Side-chain substitutions in an antibody Fv against a bacterial DUF2960 protein

A loop tyrosine, met by both antibody chains in the starting model, was the most distinctive residue of the site on the target, a bacterial DUF2960 domain-containing protein. Each effect reported here came from a computed assessment of a predicted structure, and nothing was measured.

The target sequence was: MARQVTYTFKGETKTIAFSYAKHHDLYEAVAEAEGIDLTKFLAMEQQIAMTSRKGAKAEKDYRKVEFARFGFSNIHFVRDEEPEA

The starting Fv was: VH: EVTLKESGPALVKPTQTLTLTCTFSGFSLSTKGEGVGWIRQPPGKALEWLANIRSDDLKYYNPSLKNRLTISKDTSKNQVVLTMTNMDPVDTATYYCARERSSFFNVWGQGTMVTVSS VL: DIQMTQSPSSLSASVGDRVTITCLASEDIYEILAWYQQKPGKAPKLLIYAADKLQSGVPSRFSGSGSGTDYTLTISSLQPEDFATYYCQQGEDRPWTFGGGTKVEIK

Here is the predicted structure of the unmutated complex.
Amino acid sequence: MARQVTYTFKGETKTIAFSYAKHHDLYEAVAEAEGIDLTKFLAMEQQIAMTSRKGAKAEKDYRKVEFARFGFSNIHFVRDEEPEA
Amino acid sequence: EVTLKESGPALVKPTQTLTLTCTFSGFSLSTKGEGVGWIRQPPGKALEWLANIRSDDLKYYNPSLKNRLTISKDTSKNQVVLTMTNMDPVDTATYYCARERSSFFNVWGQGTMVTVSS
Amino acid sequence: DIQMTQSPSSLSASVGDRVTITCLASEDIYEILAWYQQKPGKAPKLLIYAADKLQSGVPSRFSGSGSGTDYTLTISSLQPEDFATYYCQQGEDRPWTFGGGTKVEIK
Repeated sequence: MARQVTYTFKGETKTIAFSYAKHHDLYEAVAEAEGIDLTKFLAMEQQIAMTSRKGAKAEKDYRKVEFARFGFSNIHFVRDEEPEA
Repeated sequence: EVTLKESGPALVKPTQTLTLTCTFSGFSLSTKGEGVGWIRQPPGKALEWLANIRSDDLKYYNPSLKNRLTISKDTSKNQVVLTMTNMDPVDTATYYCARERSSFFNVWGQGTMVTVSS
Repeated sequence: DIQMTQSPSSLSASVGDRVTITCLASEDIYEILAWYQQKPGKAPKLLIYAADKLQSGVPSRFSGSGSGTDYTLTISSLQPEDFATYYCQQGEDRPWTFGGGTKVEIK
């Protein structure tokens, strides 16, 4: 069962199929689609998650900042079974 | 075909360490995209996500509990282990393990009730 | 943390009724939302994932809708086996959080 993800990368809006069998989340899906190696990103995200204070959003902020630095914006699922209003 | 089962003690004293084992079948944590998570539910209350571990061995913890939780896997045994330190009566709950795909839990174990009491 | 406010907390309904349960996220979750059914003494069961996708083996009388912060689970014609507690869950941001639940009871 596929769902579509839409995103903007370096100014170009794209749509890809998302496979629940292949990807842990939509962020890893779009990074793979653009050929971006997440090894260093994931290592730093883990380090931040382990060192962040209770209730802090440091991991989310890091993901948002780094994906913007890669060139991404507006990453979200597209509703593909219902017409848009 | 996909099943998970929790095992561990039903009764734990305050300050003790809880160790829970999730044994599963029908999938492998060697397969890309697979994950296992732990969720608890105090009697009569809502569900609370605790932790998950991915096939690539990345681990994530609920920040409110991260200094008390450790998650690990043994892929050859199809097992995931959760350890929770310094147990308190407020930690009394049913503990579930579940197969995680893309942040959703598509198959759950039956749960194991853990009571923390002196 | 993303808070999930679920309403109503309980409702009474008859077999055959149309039931609607809502879930409000404190911020945009980009349709990364699941619905679970839980019967007394049993584990939750996934009904809906990705806001509107029906899990395999779930009856078609269950449907999900919504986007952004506002999401709805609908049971088009309530059956005896549908009396249970229902939970929503967001998977956009850790910690992944659940709604407080909606108990559907026999009228």

Numbering ran sequentially along each chain and followed no antibody scheme. Binder residues are marked heavy or light, and all others belong to the target. Each round was built on, and compared with, the best design so far, called the reference.

1. The opening round combined heavy Lys59Gln, heavy Asn106Asp and light Tyr49Pro. Heavy Lys59 in CDR-H2 had hydrogen-bonded through its backbone to Gln46, heavy Asn106 in CDR-H3 had made no lasting contact, and light Tyr49 in the framework had rested against Met1 and Tyr20. The variant ranked better and became the reference. Heavy Asp106 formed a hydrogen bond to Tyr20, light Pro49 stayed against that ring, and the bond to Gln46 persisted. A carboxylate is a good acceptor for a tyrosine hydroxyl, which may have contributed, although no substitution was isolated.

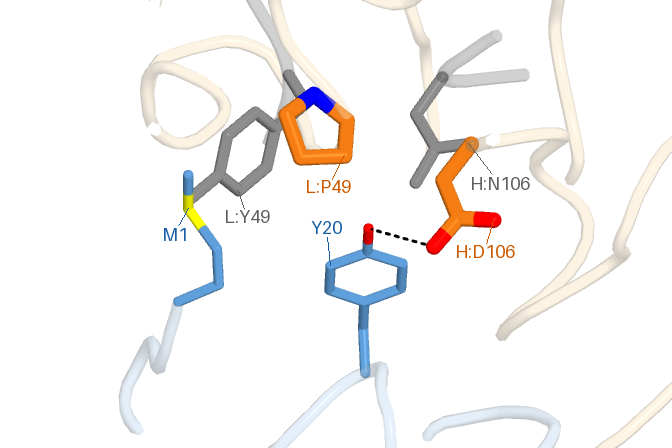
Light Tyr49Pro and heavy Asn106Asp are shown with target Met1 and Tyr20, with old side chains gray, new ones orange and target residues blue. Only one of the repeated predictions is pictured each time, with dashes for its possible hydrogen bonds; the description keeps to bonds found in a majority of the models.

2. Heavy Arg54Thr in CDR-H2 was paired with light Gln55Val in CDR-L2. The arginine had formed a salt bridge with Glu28 while lying against His24 and hydrogen-bonding to it; the glutamine had touched Met1. The result was a far poorer predicted binder, and it could not be placed reliably on the target. Threonine lacks the reach and charge to pair with Glu28, a plausible cause.

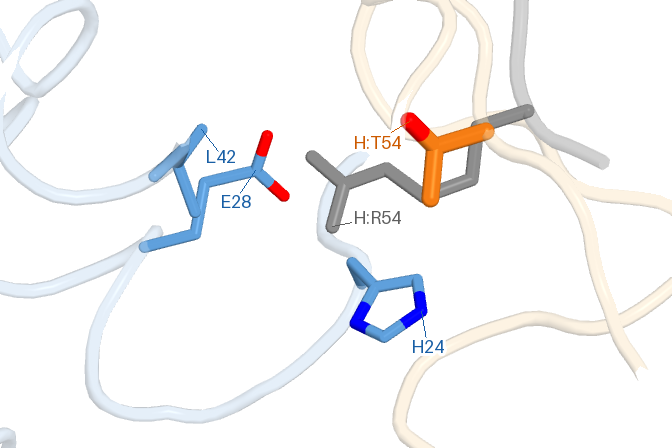
Heavy Arg54Thr is shown with target His24, Glu28 and Leu42.

3. Heavy Asp56Met and heavy Gln59Thr altered CDR-H2, where the aspartate had grazed Leu42 and the glutamine's backbone had bonded to Gln46. Together they were predicted to be harmful. Methionine gained no closer hold on Leu42, and threonine kept the backbone bond. Contacts around His24 shifted and heavy Tyr60 left Gln46, but the substituted positions offered no clear explanation.

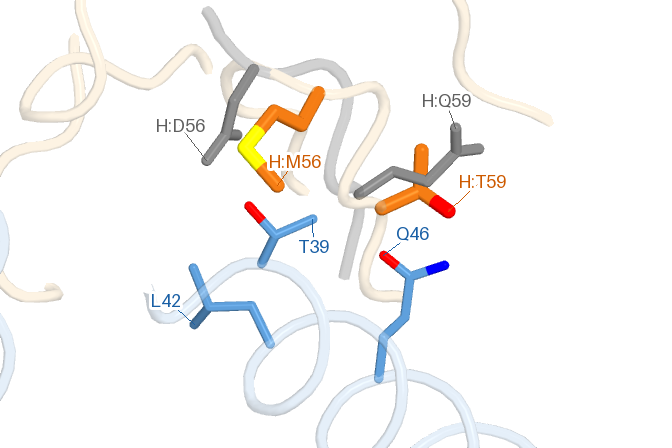
Heavy Gln59Thr and Asp56Met appear beside target Thr39, Leu42 and Gln46.

4. This round introduced heavy Gln59Lys, light Gln55Glu and light Arg94Tyr. The heavy glutamine had bonded to Gln46 through its backbone, the light glutamine had touched Met1, and the CDR-L3 arginine had formed salt bridges with Glu45 and Glu59. The design ranked far worse and yielded no dependable binding geometry. Removing a positive charge from between these helical glutamates seemed the likeliest reason.

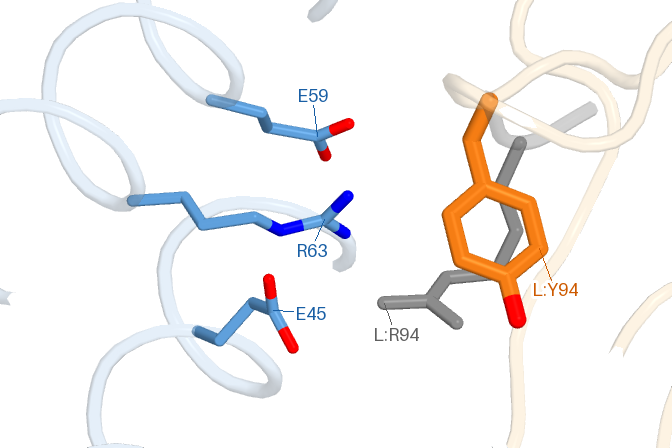
Light Arg94Tyr is drawn with target Glu45, Glu59 and Arg63.

5. Heavy Gln59Lys was tried with heavy Glu100Lys and light Ile29Val. Heavy Gln59 had held its backbone bond to Gln46, heavy Glu100 in CDR-H3 had brushed His24, and light Ile29 in CDR-L1 had lacked a steady partner. This was a better predicted binder, and all three substitutions were carried forward. Heavy Lys100 hydrogen-bonded to His24, as did heavy Tyr60 to Glu45. The charge reversal may have suited the neighborhood of Asp25 and Glu28. The Gln46 bond again survived, as expected of a main-chain contact.

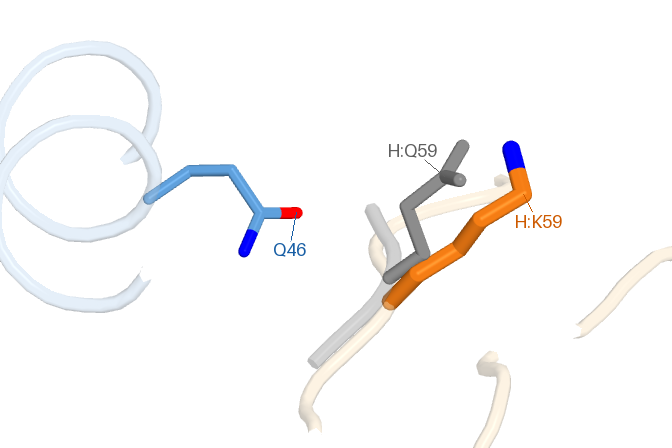
Heavy Gln59Lys is shown with target Gln46.

6. Heavy Lys32Asn, Arg54Thr and Leu58Tyr were made together. The CDR-H1 lysine had paired with Glu32, the arginine had engaged His24 and Glu28, and the CDR-H2 leucine had lain against Leu42 and Gln46. The combination was predicted to be very harmful, leaving no trustworthy model of the complex. Loss of positive charge facing the acidic helix probably mattered, though the bulkier tyrosine could also have interfered.

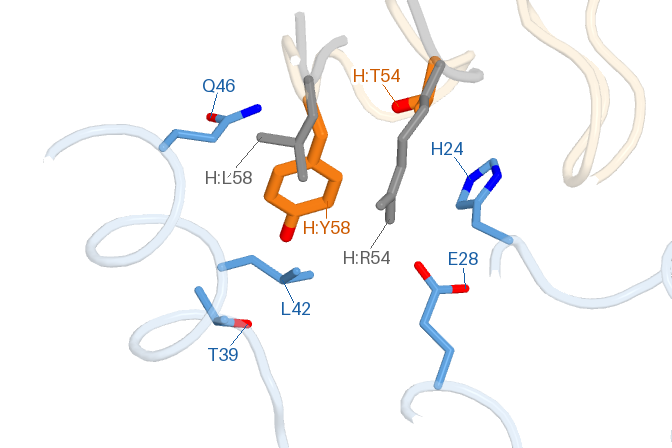
Heavy Arg54Thr and Leu58Tyr appear with target His24, Glu28, Thr39, Leu42 and Gln46.

7. Heavy Phe104Gly in CDR-H3 and light Tyr30Gly in CDR-L1 removed rings that had lightly touched Tyr20 and Phe77, respectively. The variant ranked better and was adopted as the reference. Neither glycine made a steady contact. Nearby, heavy Ser102 exchanged a hydrogen bond to the backbone of His24 for bonds to those of Tyr20 and His23, and heavy Lys100 lost its bond to His24; heavy Tyr60 settled against Ala49. Shedding poorly engaged bulk may have let the loops seat differently.

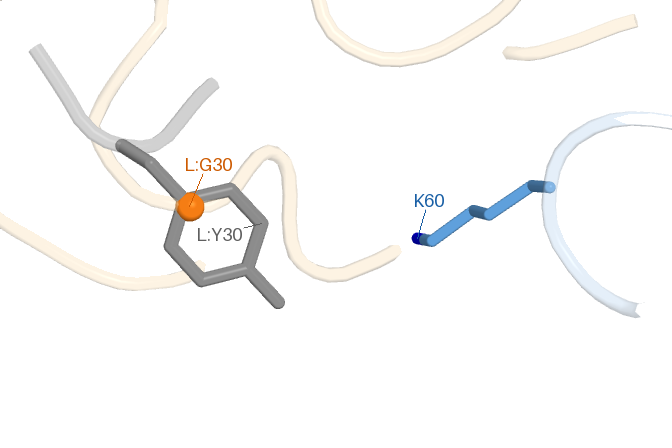
Light Tyr30Gly is drawn with target Lys60.

8. Heavy Ser103Trp accompanied light Ala50Phe and light Glu92Asp. The CDR-H3 serine had rested on Tyr20, and the CDR-L2 alanine had touched Phe77 while its backbone bonded to Arg3. The CDR-L3 glutamate had hydrogen-bonded to Tyr27, lain against Lys60 and paired with Arg63. A poorer predicted binder resulted. Light Phe50 contacted Arg3, Tyr20 and Phe77, but heavy Trp103 only skimmed Tyr20 and light Asp92 kept no steady contact. Aspartate, one methylene shorter, probably could not reach the glutamate's partners.

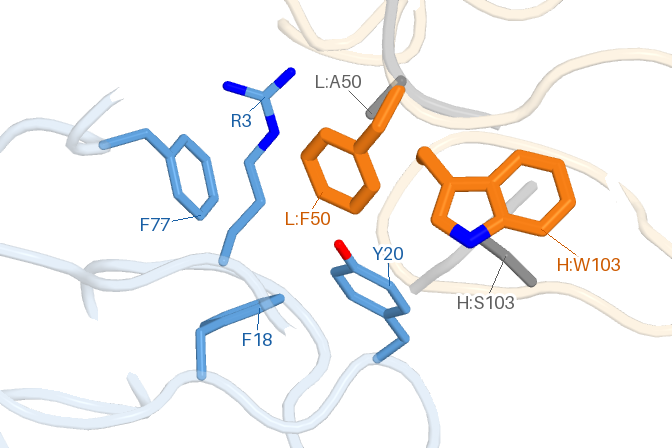
Light Ala50Phe and heavy Ser103Trp are shown with target Arg3, Phe18, Tyr20 and Phe77, with the old binder laid onto the new pose.

9. Heavy Ser103Leu, light Ile32Thr in CDR-L1 and light Lys53Val in CDR-L2 replaced residues that had leaned on Tyr20, Phe77 and Arg3, respectively. The design ranked far worse. Leucine reached Phe18, Tyr20 and Phe77, and valine stayed against Arg3, but threonine scarcely met Phe77 and heavy Ser102 lost its bond to the His23 backbone. The added hydrophobic contact apparently did not offset these losses.

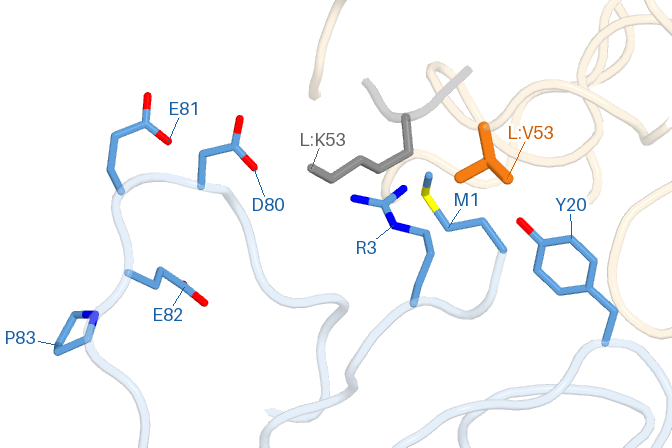
Light Lys53Val appears with target Met1, Arg3, Tyr20, Asp80, Glu81, Glu82 and Pro83.

10. Heavy Gly33Gln was combined with light Glu27Ile. The CDR-H1 glycine had skirted the loop from Ala21 to His24, and the CDR-L1 glutamate had formed salt bridges with Lys57 and Lys60. The pair was predicted to be strongly harmful. Glutamine pressed against Ala21, Lys22 and His23, while isoleucine touched the lysines without balancing their charge. Crowding of the loop, lost charge pairing or both could have been responsible.

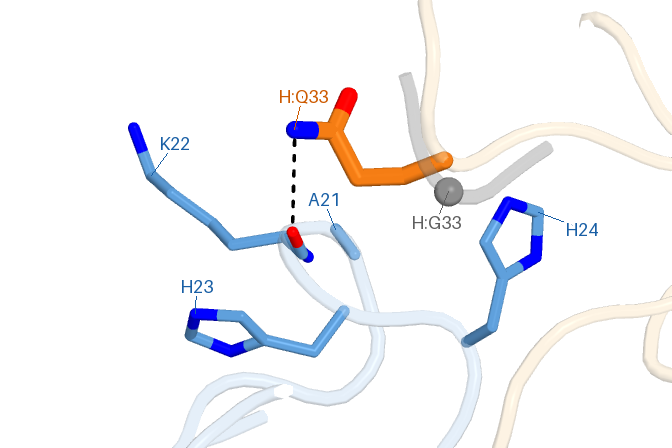
Heavy Gly33Gln is shown with target Ala21, Lys22, His23 and His24.

11. Heavy Gly33Lys and light Arg94Glu changed the same loop-facing glycine and the arginine that had paired with Glu45 and Glu59. The variant was a much poorer predicted binder, with no reliable placement. A glutamate facing other glutamates would be expected to repel them, and lysine may have been too large beside the loop.

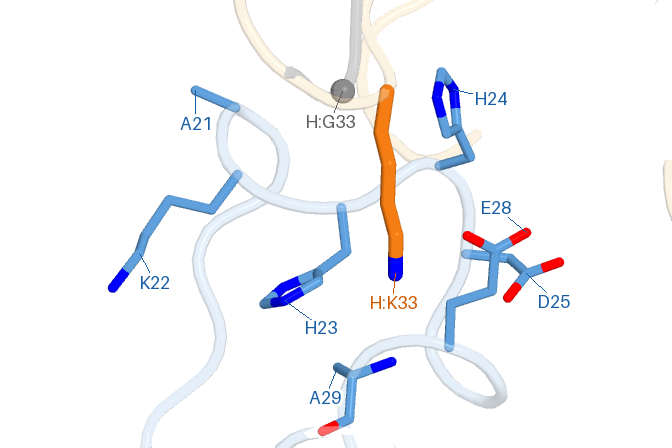
Heavy Gly33Lys, laid onto the earlier design's pose, is drawn with target Ala21 to Asp25, Glu28 and Ala29.

12. Heavy Lys32Arg and light Pro49Tyr replaced the lysine paired with Glu32 and the proline lying against Tyr20. This design ranked worse. The new residues preserved those contacts, so the cause was not evident locally. Farther away, heavy Tyr60 lost Glu45 and Ala49, and heavy Ser64 left Lys54, suggesting a shift in how the Fv sat.

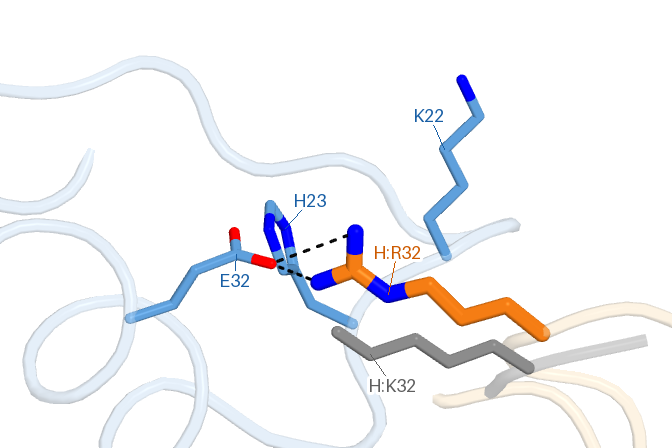
Heavy Lys32Arg appears beside target Lys22, His23 and Glu32.

13. Light Glu27Asp was made with light Ala50Trp. The glutamate had paired with Lys57 and Lys60, and the alanine had contacted Arg3 and Phe77. The substitutions were predicted to be very harmful. Those contacts all remained, yet heavy Arg54 lost its hydrogen bond to His24, heavy Tyr60 its bond to Glu45, and heavy Ser102 its packing against Tyr20. Accommodating the large indole may have displaced the heavy chain.

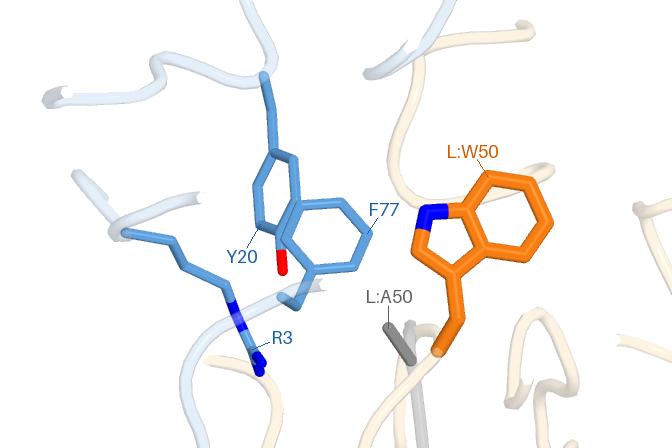
Light Ala50Trp is shown with target Arg3, Tyr20 and Phe77.

14. This round joined heavy Lys100Arg to light Pro49Tyr and light Lys53Glu. The old residues had, in that order, grazed His24, rested on Tyr20 and lain along Arg3. The variant ranked far worse. Tyrosine kept the Tyr20 contact, but arginine found no steady partner and glutamate hardly reached Arg3 despite its complementary charge. Light Asp52 and light Gly66 also lost contacts with Arg79, so this edge of the interface may have loosened.

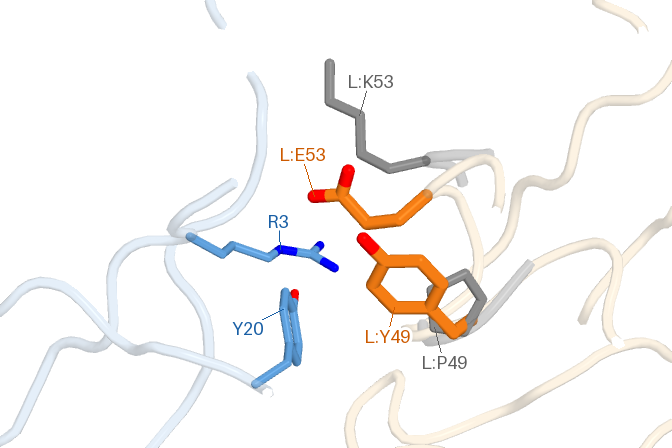
Light Lys53Glu and Pro49Tyr appear with target Arg3 and Tyr20, with the old binder laid onto the new pose.

15. Heavy Arg54Phe, heavy Lys59Ser and light Arg94Lys were introduced together. The heavy arginine had engaged His24 and Glu28, the lysine's backbone Gln46, and the light arginine Glu45 and Glu59. The outcome was a far poorer predicted binder whose position on the target was uncertain. Phenylalanine could not supply a salt bridge, and lysine, though positive, may not have spanned the glutamates as a guanidinium group did.

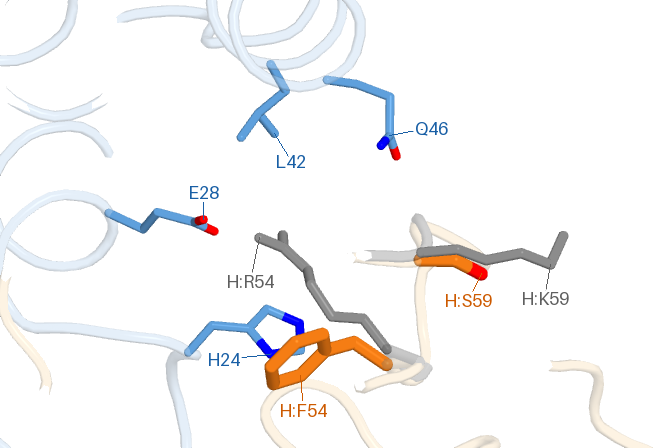
Heavy Arg54Phe and Lys59Ser, laid onto the earlier design's pose, are shown with target His24, Glu28, Leu42 and Gln46.

16. Heavy Asp56Glu lengthened a side chain that had brushed His24, and light Ile32Val shortened one that had rested against Phe77. The design ranked much worse. Glutamate came close to the like charge of Glu28, while valine retained only a glancing contact with Phe77. Repulsion and weaker packing were both plausible costs of these one-carbon changes.

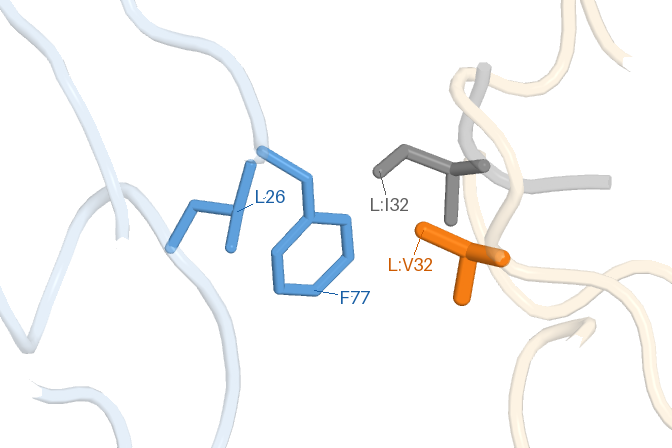
Light Ile32Val is drawn with target Leu26 and Phe77.

17. Heavy Arg54Ser and heavy Leu58Asn put small polar residues where arginine had engaged His24 and Glu28 and leucine had covered Leu42 and Gln46. They were predicted to be severely harmful, and no credible arrangement of the complex emerged. Every variant lacking heavy Arg54 had behaved this way, which implicated that residue, although it was never replaced alone.

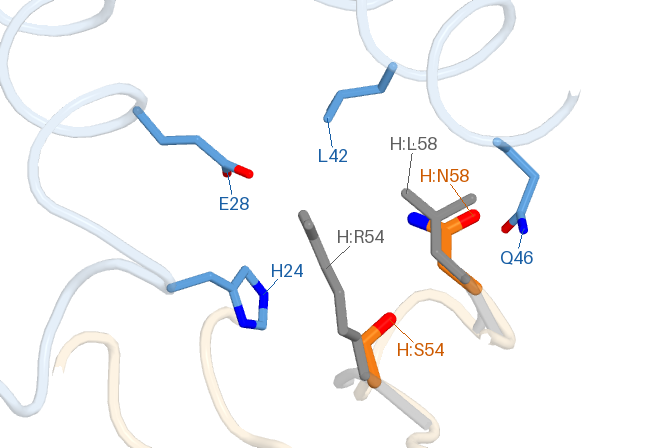
Heavy Arg54Ser and Leu58Asn, laid onto the earlier design's pose, appear with target His24, Glu28, Leu42 and Gln46.

The best design overall was the reference established in round 7. It carried heavy Glu100Lys, Phe104Gly and Asn106Asp with light Ile29Val, Tyr30Gly and Tyr49Pro, heavy position 59 having returned to lysine. It ranked far better than the start, and its interface was predicted with moderate confidence.

Its sequence was: VH: EVTLKESGPALVKPTQTLTLTCTFSGFSLSTKGEGVGWIRQPPGKALEWLANIRSDDLKYYNPSLKNRLTISKDTSKNQVVLTMTNMDPVDTATYYCARKRSSGFDVWGQGTMVTVSS VL: DIQMTQSPSSLSASVGDRVTITCLASEDVGEILAWYQQKPGKAPKLLIPAADKLQSGVPSRFSGSGSGTDYTLTISSLQPEDFATYYCQQGEDRPWTFGGGTKVEIK

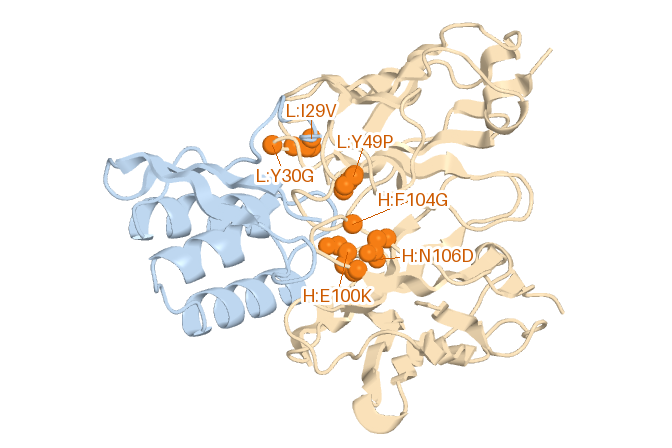
The whole final complex is shown with the target pale blue, the binder pale orange and the side chains that differ from the start as orange spheres.

Because substitutions always came in groups, the preferences of single positions remained inferences. Around Tyr20 and Phe77, the predictions favored compact residues: serine at heavy 102 and 103, proline at light 49 and alanine at light 50, with aspartate at heavy 106 and glycine replacing the loosely engaged rings at heavy 104 and light 30. Light 32 did best with the full length of isoleucine against Phe77, and heavy 33 with glycine beside the loop from Ala21 to His24. Heavy Leu58 and Tyr60 supplied packing along the target helix bearing Gln46, while heavy 59 contributed through its backbone.

Most consistently, the predictions favored matched charge at the proper reach. This meant arginine at heavy 54 for His24 and Glu28, arginine at light 94 for Glu45 and Glu59, lysine at heavy 32 for Glu32, and glutamates at light 27 and 92 for the basic stretch of Lys57, Lys60 and Arg63. They disfavored designs that replaced either arginine, shortened those glutamates or light Ile32, extended an acid from heavy 56 toward Glu28, or added bulk at heavy 33, heavy 103 or light 50.